Editing a nanobody against a Neisseriaceae monooxygenase family protein

The target is an antibiotic biosynthesis monooxygenase family protein from Neisseriaceae: MQPVKIVAAIVIKPEYGQELFDVFQRLVLASRQEAGNLRYDLHQDIENPDRVVFFEIWRSQAAVDAHATTVHFQDFLKAIEGKTESLEIIQMHDISDNAIQ

The binder starts as this nanobody, numbered sequentially along its chain: QVQLVESGGGMVQPGGSLRLSCAASGFTSGYLLDSWVRRAPGKGPEWVSVIILDGDSTSYADSVEGRFTISRDNAKNTLYLQMNSLKPEDTALYYCARSSVSDGSFRIYWGQGTQVTVSS

Predicted complex (target, then binder):
Amino acid sequence: MQPVKIVAAIVIKPEYGQELFDVFQRLVLASRQEAGNLRYDLHQDIENPDRVVFFEIWRSQAAVDAHATTVHFQDFLKAIEGKTESLEIIQMHDISDNAIQ
Amino acid sequence: QVQLVESGGGMVQPGGSLRLSCAASGFTSGYLLDSWVRRAPGKGPEWVSVIILDGDSTSYADSVEGRFTISRDNAKNTLYLQMNSLKPEDTALYYCARSSVSDGSFRIYWGQGTQVTVSS
Repeated sequence: MQPVKIVAAIVIKPEYGQELFDVFQRLVLASRQEAGNLRYDLHQDIENPDRVVFFEIWRSQAAVDAHATTVHFQDFLKAIEGKTESLEIIQMHDISDNAIQ
Repeated sequence: QVQLVESGGGMVQPGGSLRLSCAASGFTSGYLLDSWVRRAPGKGPEWVSVIILDGDSTSYADSVEGRFTISRDNAKNTLYLQMNSLKPEDTALYYCARSSVSDGSFRIYWGQGTQVTVSS
């Protein structure tokens, strides 16, 4: 199985910042407990405190799909509805090792 | 104008089957997933099944795996939930939901629900 890396960037509406920060931390903690999760880290943009970025590593696409079906992910989606300015999700494979030879 | 409309609920005996439908309209393409969520009497919402729209990957709650099948017919823009071997604990109001990004904005669209009742 090939690992999948994800960058998920969210710009939150400023009036929900503290509320959503708690939501994001709960998502991080719960997601790290999933058997297929290798990394789940939350970052705040240095120049825009309303922008956060999740960096995730999953064992496989099946692990990513399982994550999307968890109660904690569904709770996260419900909690952020209507409270974000933007959301962008990029699923990636690491191709660094394929660049040699 | 986006809309999700469920149908196909009803009364059925234990061991029976039902097929729920969710007709979607007004959606543009994007990074989407569709799901079925149920709410049993006196309980909070429980996700049931998810289908990832950027492929045919599906997942199910443990309580329904092996009995329920989520599918989608893109020509009809319709999501389905085939429910087999139904049990009284499957009695609930069933909603379809679509998670969508439009112009960078994330929203979850919900149907109004269709009732499934499993009783002898």

Every structure here is a computed model, and every binding outcome is a prediction rather than a measurement.

What happens when the nanobody takes Y31F in its CDR1 loop and S105R in CDR3? The pair is predicted to diminish binding, so the starting design remains the reference, the best design so far on which each trial builds. Binder Y31 has no stable contact with the target, and S105 only grazes target E85. An arginine might seem a good partner for that glutamate, but the variant cannot be placed reliably on the target, so there is no evidence of a salt bridge.

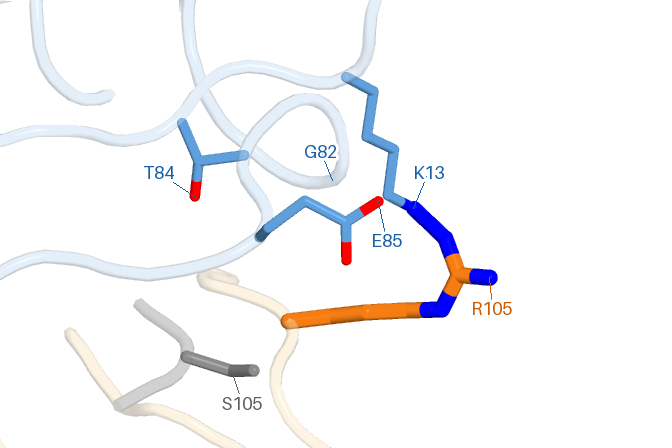
S105R near target K13, G82, T84 and E85, with the old side chain in gray, the new one in orange and target residues in blue. Each close-up shows one of several predicted models, with close polar atoms joined by dashes; the text goes by what most predictions agree on, which may be fewer bonds.

How does CDR3 respond to F106W with I108A? This trial is predicted to diminish binding. In the reference, binder F106 rests on a hydrophobic patch formed by target L77, I80 and L87, while I108 lies against target E81. The variant's position is uncertain. Tryptophan may crowd the patch, or alanine may be too short to reach its neighbor.

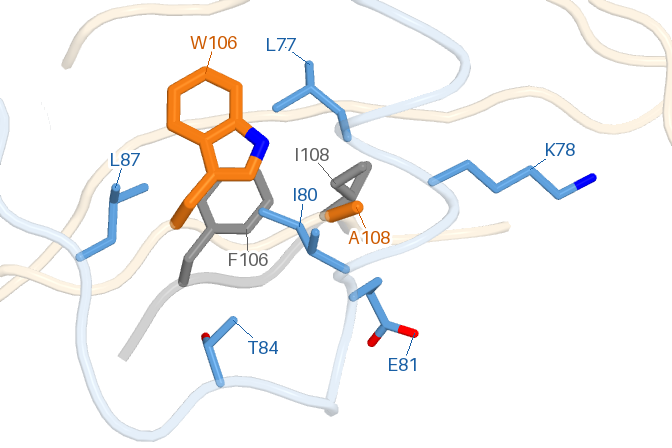
F106W and I108A beside target L77, I80, E81 and L87.

What about V50H, I52Y and S59N in CDR2, together with I108H in CDR3? The set is predicted to diminish binding. Binder V50 and S59 originally meet target T69, I52 meets target D65 and A68, and I108 meets target E81. Larger, more polar groups could fit poorly against this helical surface, although the variant yields no dependable model in which to check.

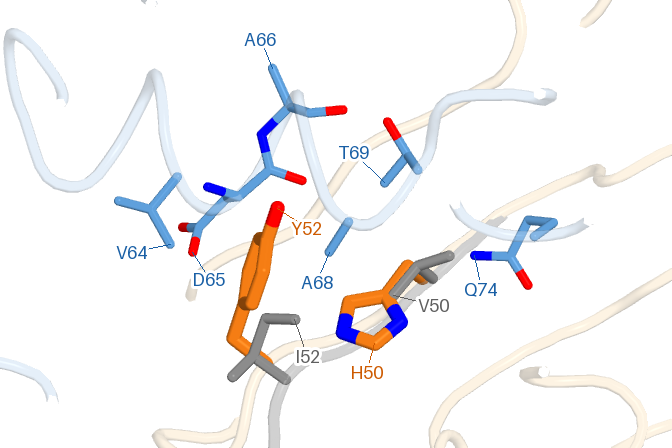
I52Y and V50H overlaid on the reference pose, near target D65, A68, T69 and Q74.

Where does Y31N in CDR1 lead when combined with G104L, S105L and F106L in CDR3? Together they are predicted to diminish binding. Binder Y31 and S105 have little direct involvement in the reference, but G104 forms a backbone hydrogen bond with target L87, and F106 covers the hydrophobic patch. Losing the aromatic ring is one possible cost. With no clear bound arrangement and several edits at once, none can be singled out.

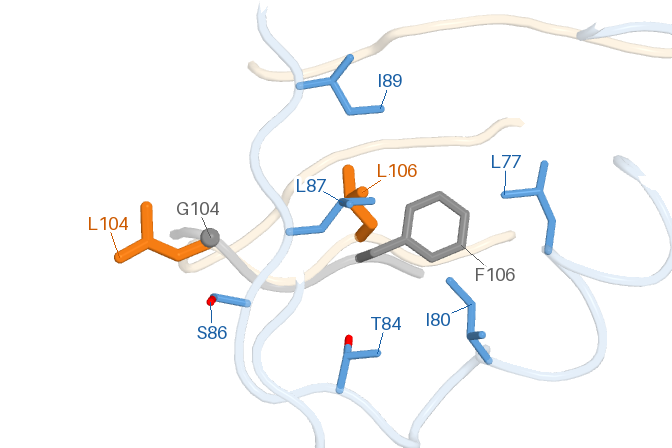
F106L and G104L superimposed on the reference pose, with target L77, I80, S86 and L87.

How do Y31L in CDR1 and V50Q in CDR2 fare? They are predicted to diminish binding. Of the original binder residues, only V50 touches the target consistently, at target T69. A compact valine suits the methyl group of a threonine, and a longer, polar glutamine may suit it less, though the new contacts are unresolved.

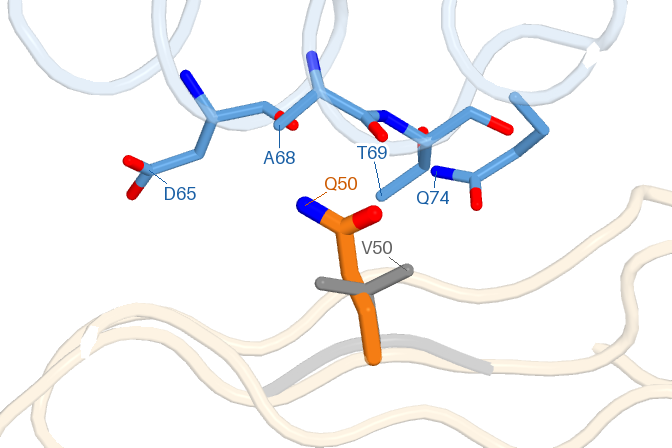
V50Q laid over the reference pose, near target D65, A68, T69 and Q74.

What if the side chains shrink, with Y31S in CDR1 and I108V in CDR3? The prediction is diminished binding, with no well-defined complex. Valine is one carbon smaller than isoleucine and could lose some of binder I108's packing against target E81. The tyrosine might also support its own loop without touching the target.

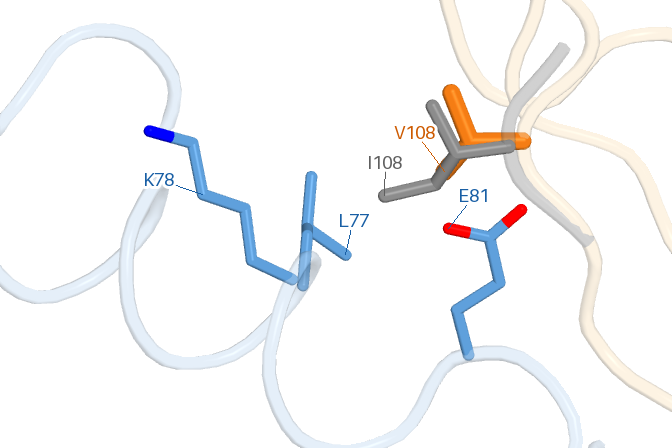
I108V alongside target L77, K78 and E81.

What do two threonines do, S59T in CDR2 and R107T in CDR3? These edits are predicted to diminish binding. Binder S59 sits against target T69 in the reference, and R107 just brushes target E81. One edit adds a branch and the other removes a positive charge near an acidic residue, but without a trustworthy pose the cause stays open.

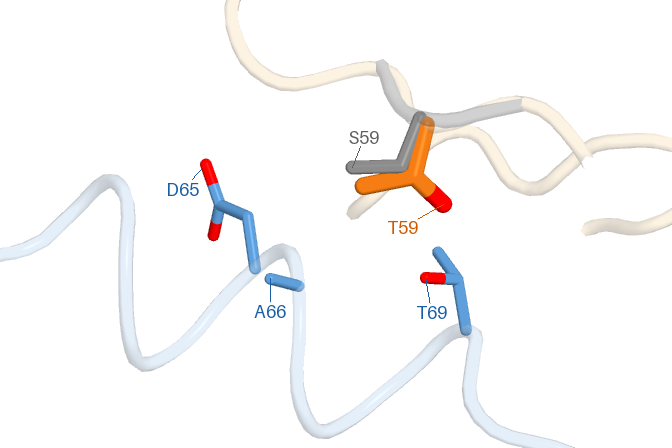
S59T overlaid on the reference pose, beside target D65, A66 and T69.

How does the CDR3 pair S99L and F106Y compare? It is predicted to diminish binding, leaving the starting design as the reference. Binder S99 hardly reaches target L77, whereas F106 lies directly on it and on target I80 and L87. The variant has no settled placement. Tyrosine's hydroxyl may be unwelcome among these nonpolar side chains, or the added leucine may crowd the loop.

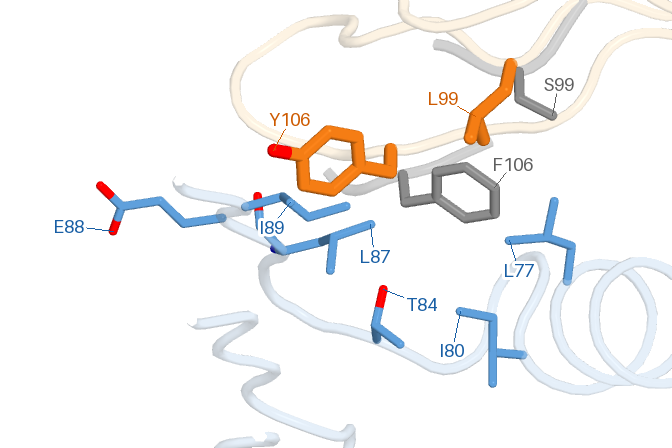
F106Y and S99L on the reference pose, with target L77, I80, L87 and I89.

What does G104L in CDR3 do on its own? It is predicted to boost binding and becomes part of the reference. Binder L104 keeps the backbone hydrogen bond that glycine makes with target L87, and its side chain now packs against target E88. The likely benefit is extra contact along the target strand, since even glutamate offers a nonpolar stem. The same edit appears in an earlier losing set, which shows how a group can hide a useful member.

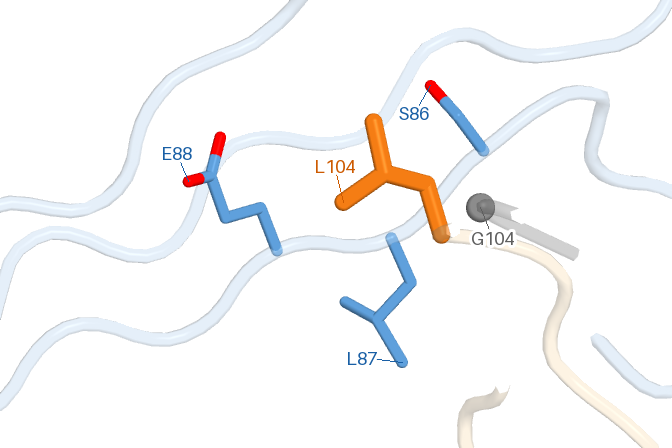
G104L next to target S86, L87 and E88.

With L104 in place, what is the effect of S57R in CDR2? This edit is predicted to diminish binding sharply. Binder S57 lies against target D65, so arginine looks attractive on charge alone, yet the variant loses any reliable pose. A reasonable inference is that this spot has room for serine but not for a much longer side chain.

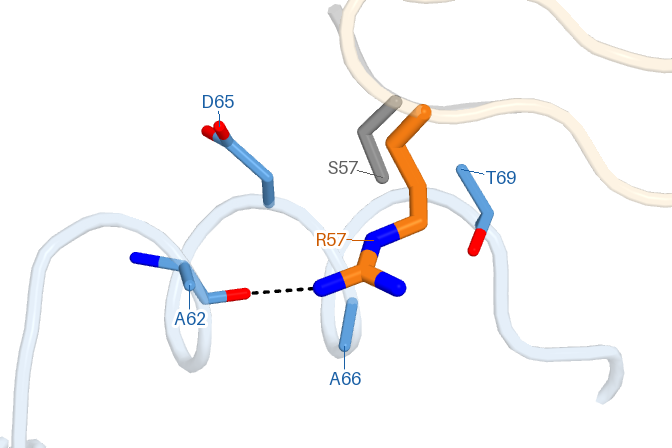
S57R near target A62, D65, A66 and T69.

What follows from F106I alone in CDR3? It is predicted to diminish binding greatly. In the current reference, binder F106 spans target L77, I80, E81 and L87, bridging a helix and a strand. Isoleucine gives no convincing complex despite being hydrophobic, which suggests that the ring's reach and flat shape matter too.

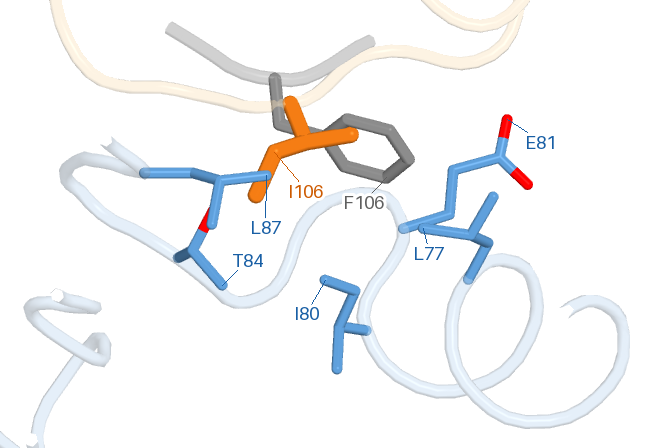
F106I superimposed on the reference pose, among target L77, I80, E81 and L87.

And a polar residue at the same position, F106N? Binding is again predicted to diminish by a large margin, and the new contacts cannot be determined. Asparagine is smaller than phenylalanine, and its amide would probably find few hydrogen bond partners on target L77, I80 and L87. The reference keeps F106.

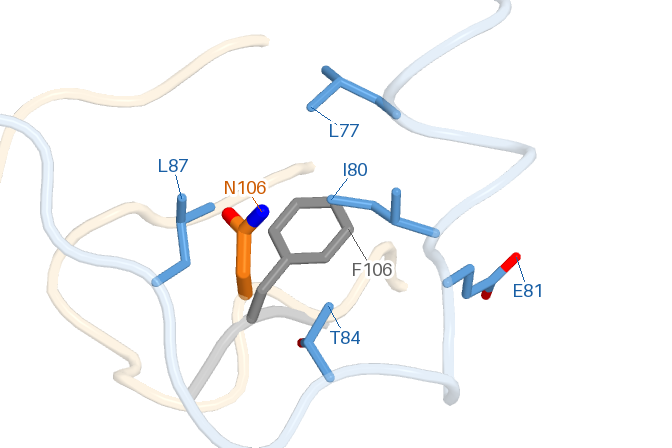
F106N laid over the reference pose, among target L77, I80, E81 and L87.

What comes of replacing two CDR2 aspartates through D54S and D56N? The pair is predicted to boost binding, and both edits are carried forward. Neither position has a steady target contact before or after, so direct contacts do not explain the gain. Elsewhere, binder S57 gains hydrogen bonds to target T69 and the backbone of target D65. Binder framework residue W47 shifts from target Q74 to V71, and binder W110 loses a hydrogen bond to target E81. Removing negative charge may let CDR2 settle near the acidic target D65.

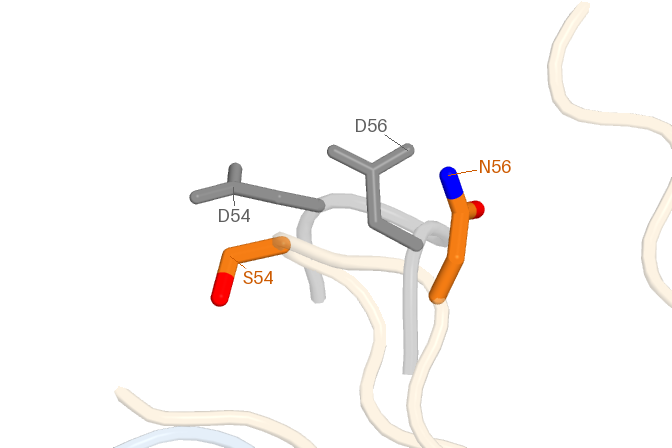
D54S and D56N on the binder, with no target residue close enough to be drawn.

How does the new reference take G55S and S57Y in CDR2, plus F106Y and I108V in CDR3? The combination is predicted to diminish binding severely. Binder G55 has no regular target partner, but S57 hydrogen bonds to target D65 and T69, F106 covers the hydrophobic patch, and I108 meets target E81. No reliable arrangement emerges. Tyrosine could be too bulky to reproduce the serine's bonds, and both CDR3 edits have appeared in other losing sets.

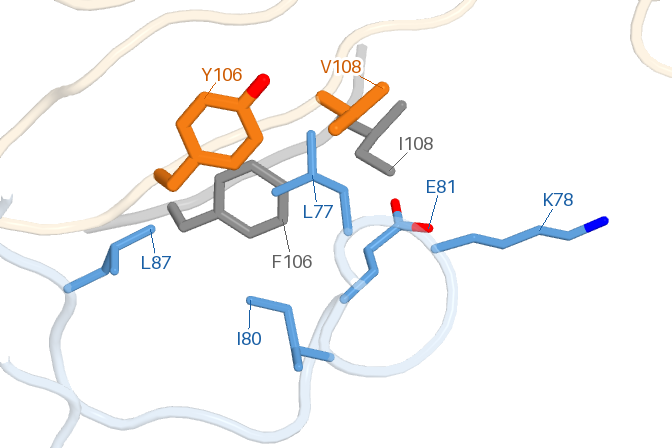
F106Y and I108V overlaid on the reference pose, with target L77, K78, I80, E81 and L87.

What difference does V101I make in CDR3? The edit is predicted to boost binding, and it joins the reference. Binder V101 touches target L87, while I101 keeps that contact and also reaches target I89. The extra carbon appears to extend hydrophobic packing along the strand while preserving the branched shape of valine.

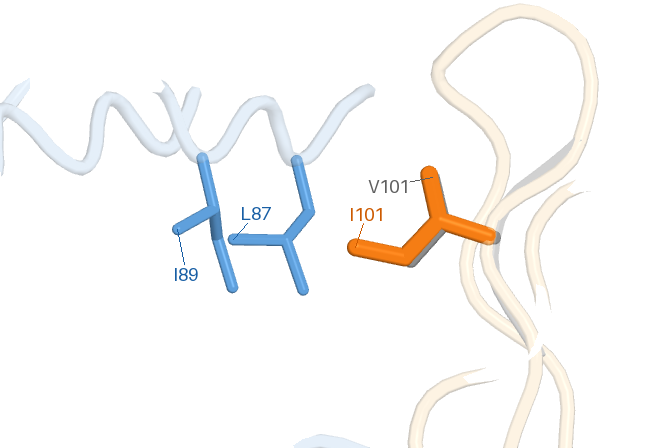
V101I beside target L87 and I89.

What is the result of I52V and N56R in CDR2 with L104N and F106L in CDR3? This trial is predicted to diminish binding substantially, so the reference stands. Several modeled contacts look appealing: binder V52 still meets target D65, R56 turns a marginal contact with that aspartate into a salt bridge, and binder L33 picks up target A68. Binder N104 retains the backbone bond to target L87, but packs against target S86 instead of E88. Binder L106 holds target L77, I80 and E81 while losing target L87. Poorer packing on the strand may outweigh the salt bridge, though the edits are not tested separately.

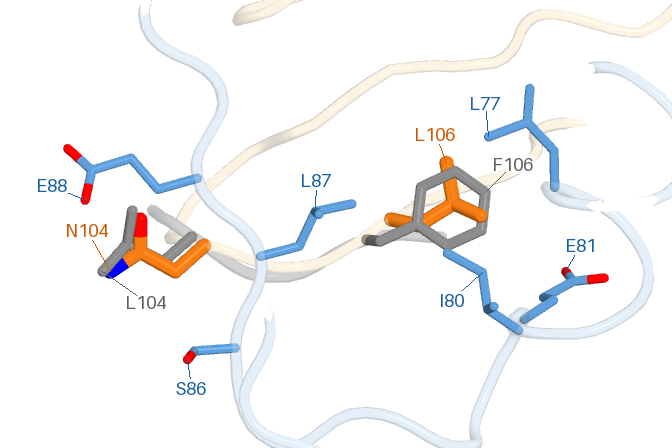
F106L and L104N with target L77, I80, E81, S86, L87 and E88.

What happens with L33M in CDR1, S54R and N56Y in CDR2, and I108L in CDR3? They are predicted to diminish binding markedly. In the reference, binder L33 rests on target F73 and L77, S54 and N56 skim target D65, and I108 lies against target E81. The variant's contacts are too uncertain to read. Added bulk in CDR2 could be responsible, as could the reshaped hydrophobic side chains.

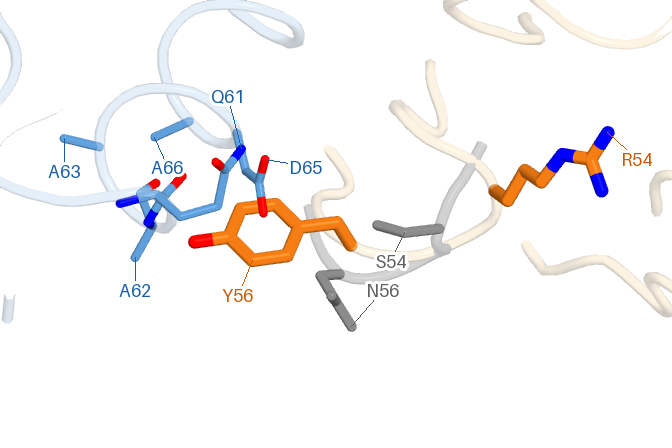
N56Y and S54R on the reference pose, near target Q61, A62, D65 and A66.

How about S99Y with F106R in CDR3? The prediction is strongly diminished binding, without a credible pose. Binder S99 only grazes target L77, and there may be no space there for tyrosine. Replacing binder F106 with arginine would also bring a charge onto a largely nonpolar patch, a cost that nearby target E81 may not offset.

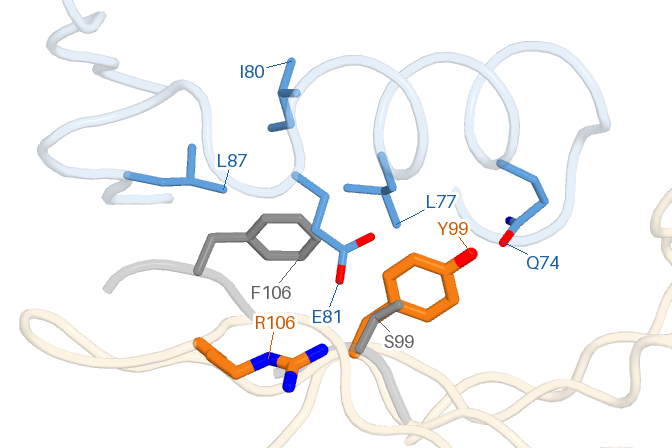
F106R and S99Y superimposed on the reference pose, with target Q74, L77, I80, E81 and L87.

What do I52V, L53G and S59H in CDR2 do alongside D103N in CDR3? The set is predicted to boost binding, and all four edits enter the reference. Binder V52 touches target A68 as well as D65. Binder H59 keeps the packing against target T69, though the serine's hydrogen bond to that residue's backbone is gone. Binder positions 53 and 103 have no lasting target contact in either design. In CDR1, binder L32 gains contact with target L77, and L33 with target A68 and T69. The loops may be seating more closely, but no single edit can claim the credit.

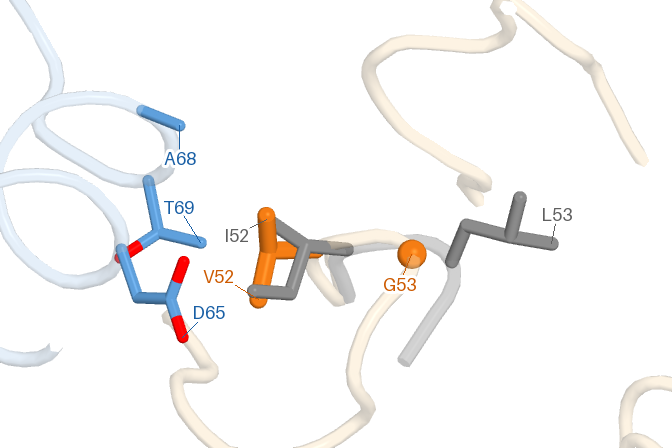
I52V and L53G near target D65, A68 and T69.

That design is the best overall and is predicted to bind far better than the start. It carries I52V, L53G, D54S, D56N, S59H, V101I, D103N and G104L: QVQLVESGGGMVQPGGSLRLSCAASGFTSGYLLDSWVRRAPGKGPEWVSVIVGSGNSTHYADSVEGRFTISRDNAKNTLYLQMNSLKPEDTALYYCARSSISNLSFRIYWGQGTQVTVSS

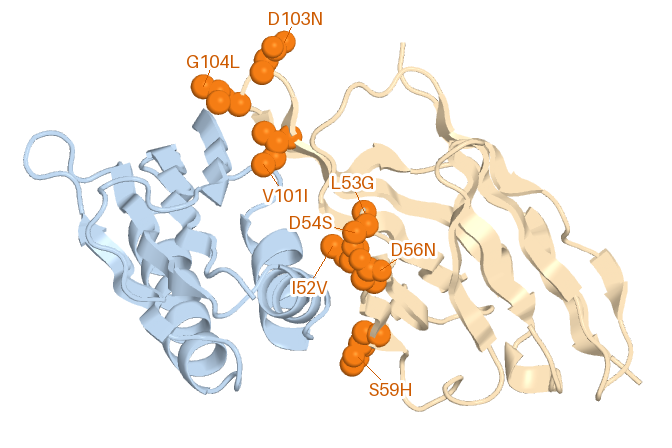
The whole final complex, with the target in pale blue, the binder in pale orange and the side chains that differ from the start as orange spheres.

Against this target, the predictions favor a hydrophobic CDR3 that covers the meeting of helix and strand. Phenylalanine is preferred at binder position 106, where it spans target L77, I80, E81 and L87. Binder I101 reaches target L87 and I89, while L104 combines a backbone hydrogen bond to target L87 with packing on target E88. These two aliphatic side chains are the gains supported by single edits. Binder I108 adds packing and a backbone hydrogen bond to target E81, and isoleucine is the safest choice there, although its replacements are only tested in groups.

Around target D65 and T69, the predictions favor a CDR2 with mostly compact, uncharged side chains. Binder S54 hydrogen bonds to target D65, and S57 to target T69 and the backbone of D65. Binder V50, V52 and H59 supply packing along this helical surface. Further hydrophobic support comes from binder L32 and L33, which both reach target L77, and from framework W47, which ends up against target K78.

The clearest things to avoid are isoleucine or asparagine at binder position 106 and arginine at 57, each predicted to be very costly alone. Every other replacement of F106 also belongs to a losing set, as do large side chains at binder positions 54, 56 and 99. Adding an arginine near the target's acidic residues never comes with a predicted gain. The models instead favor keeping the phenylalanine, dropping the aspartates at binder positions 54 and 56, and extending nonpolar contact along the target strand.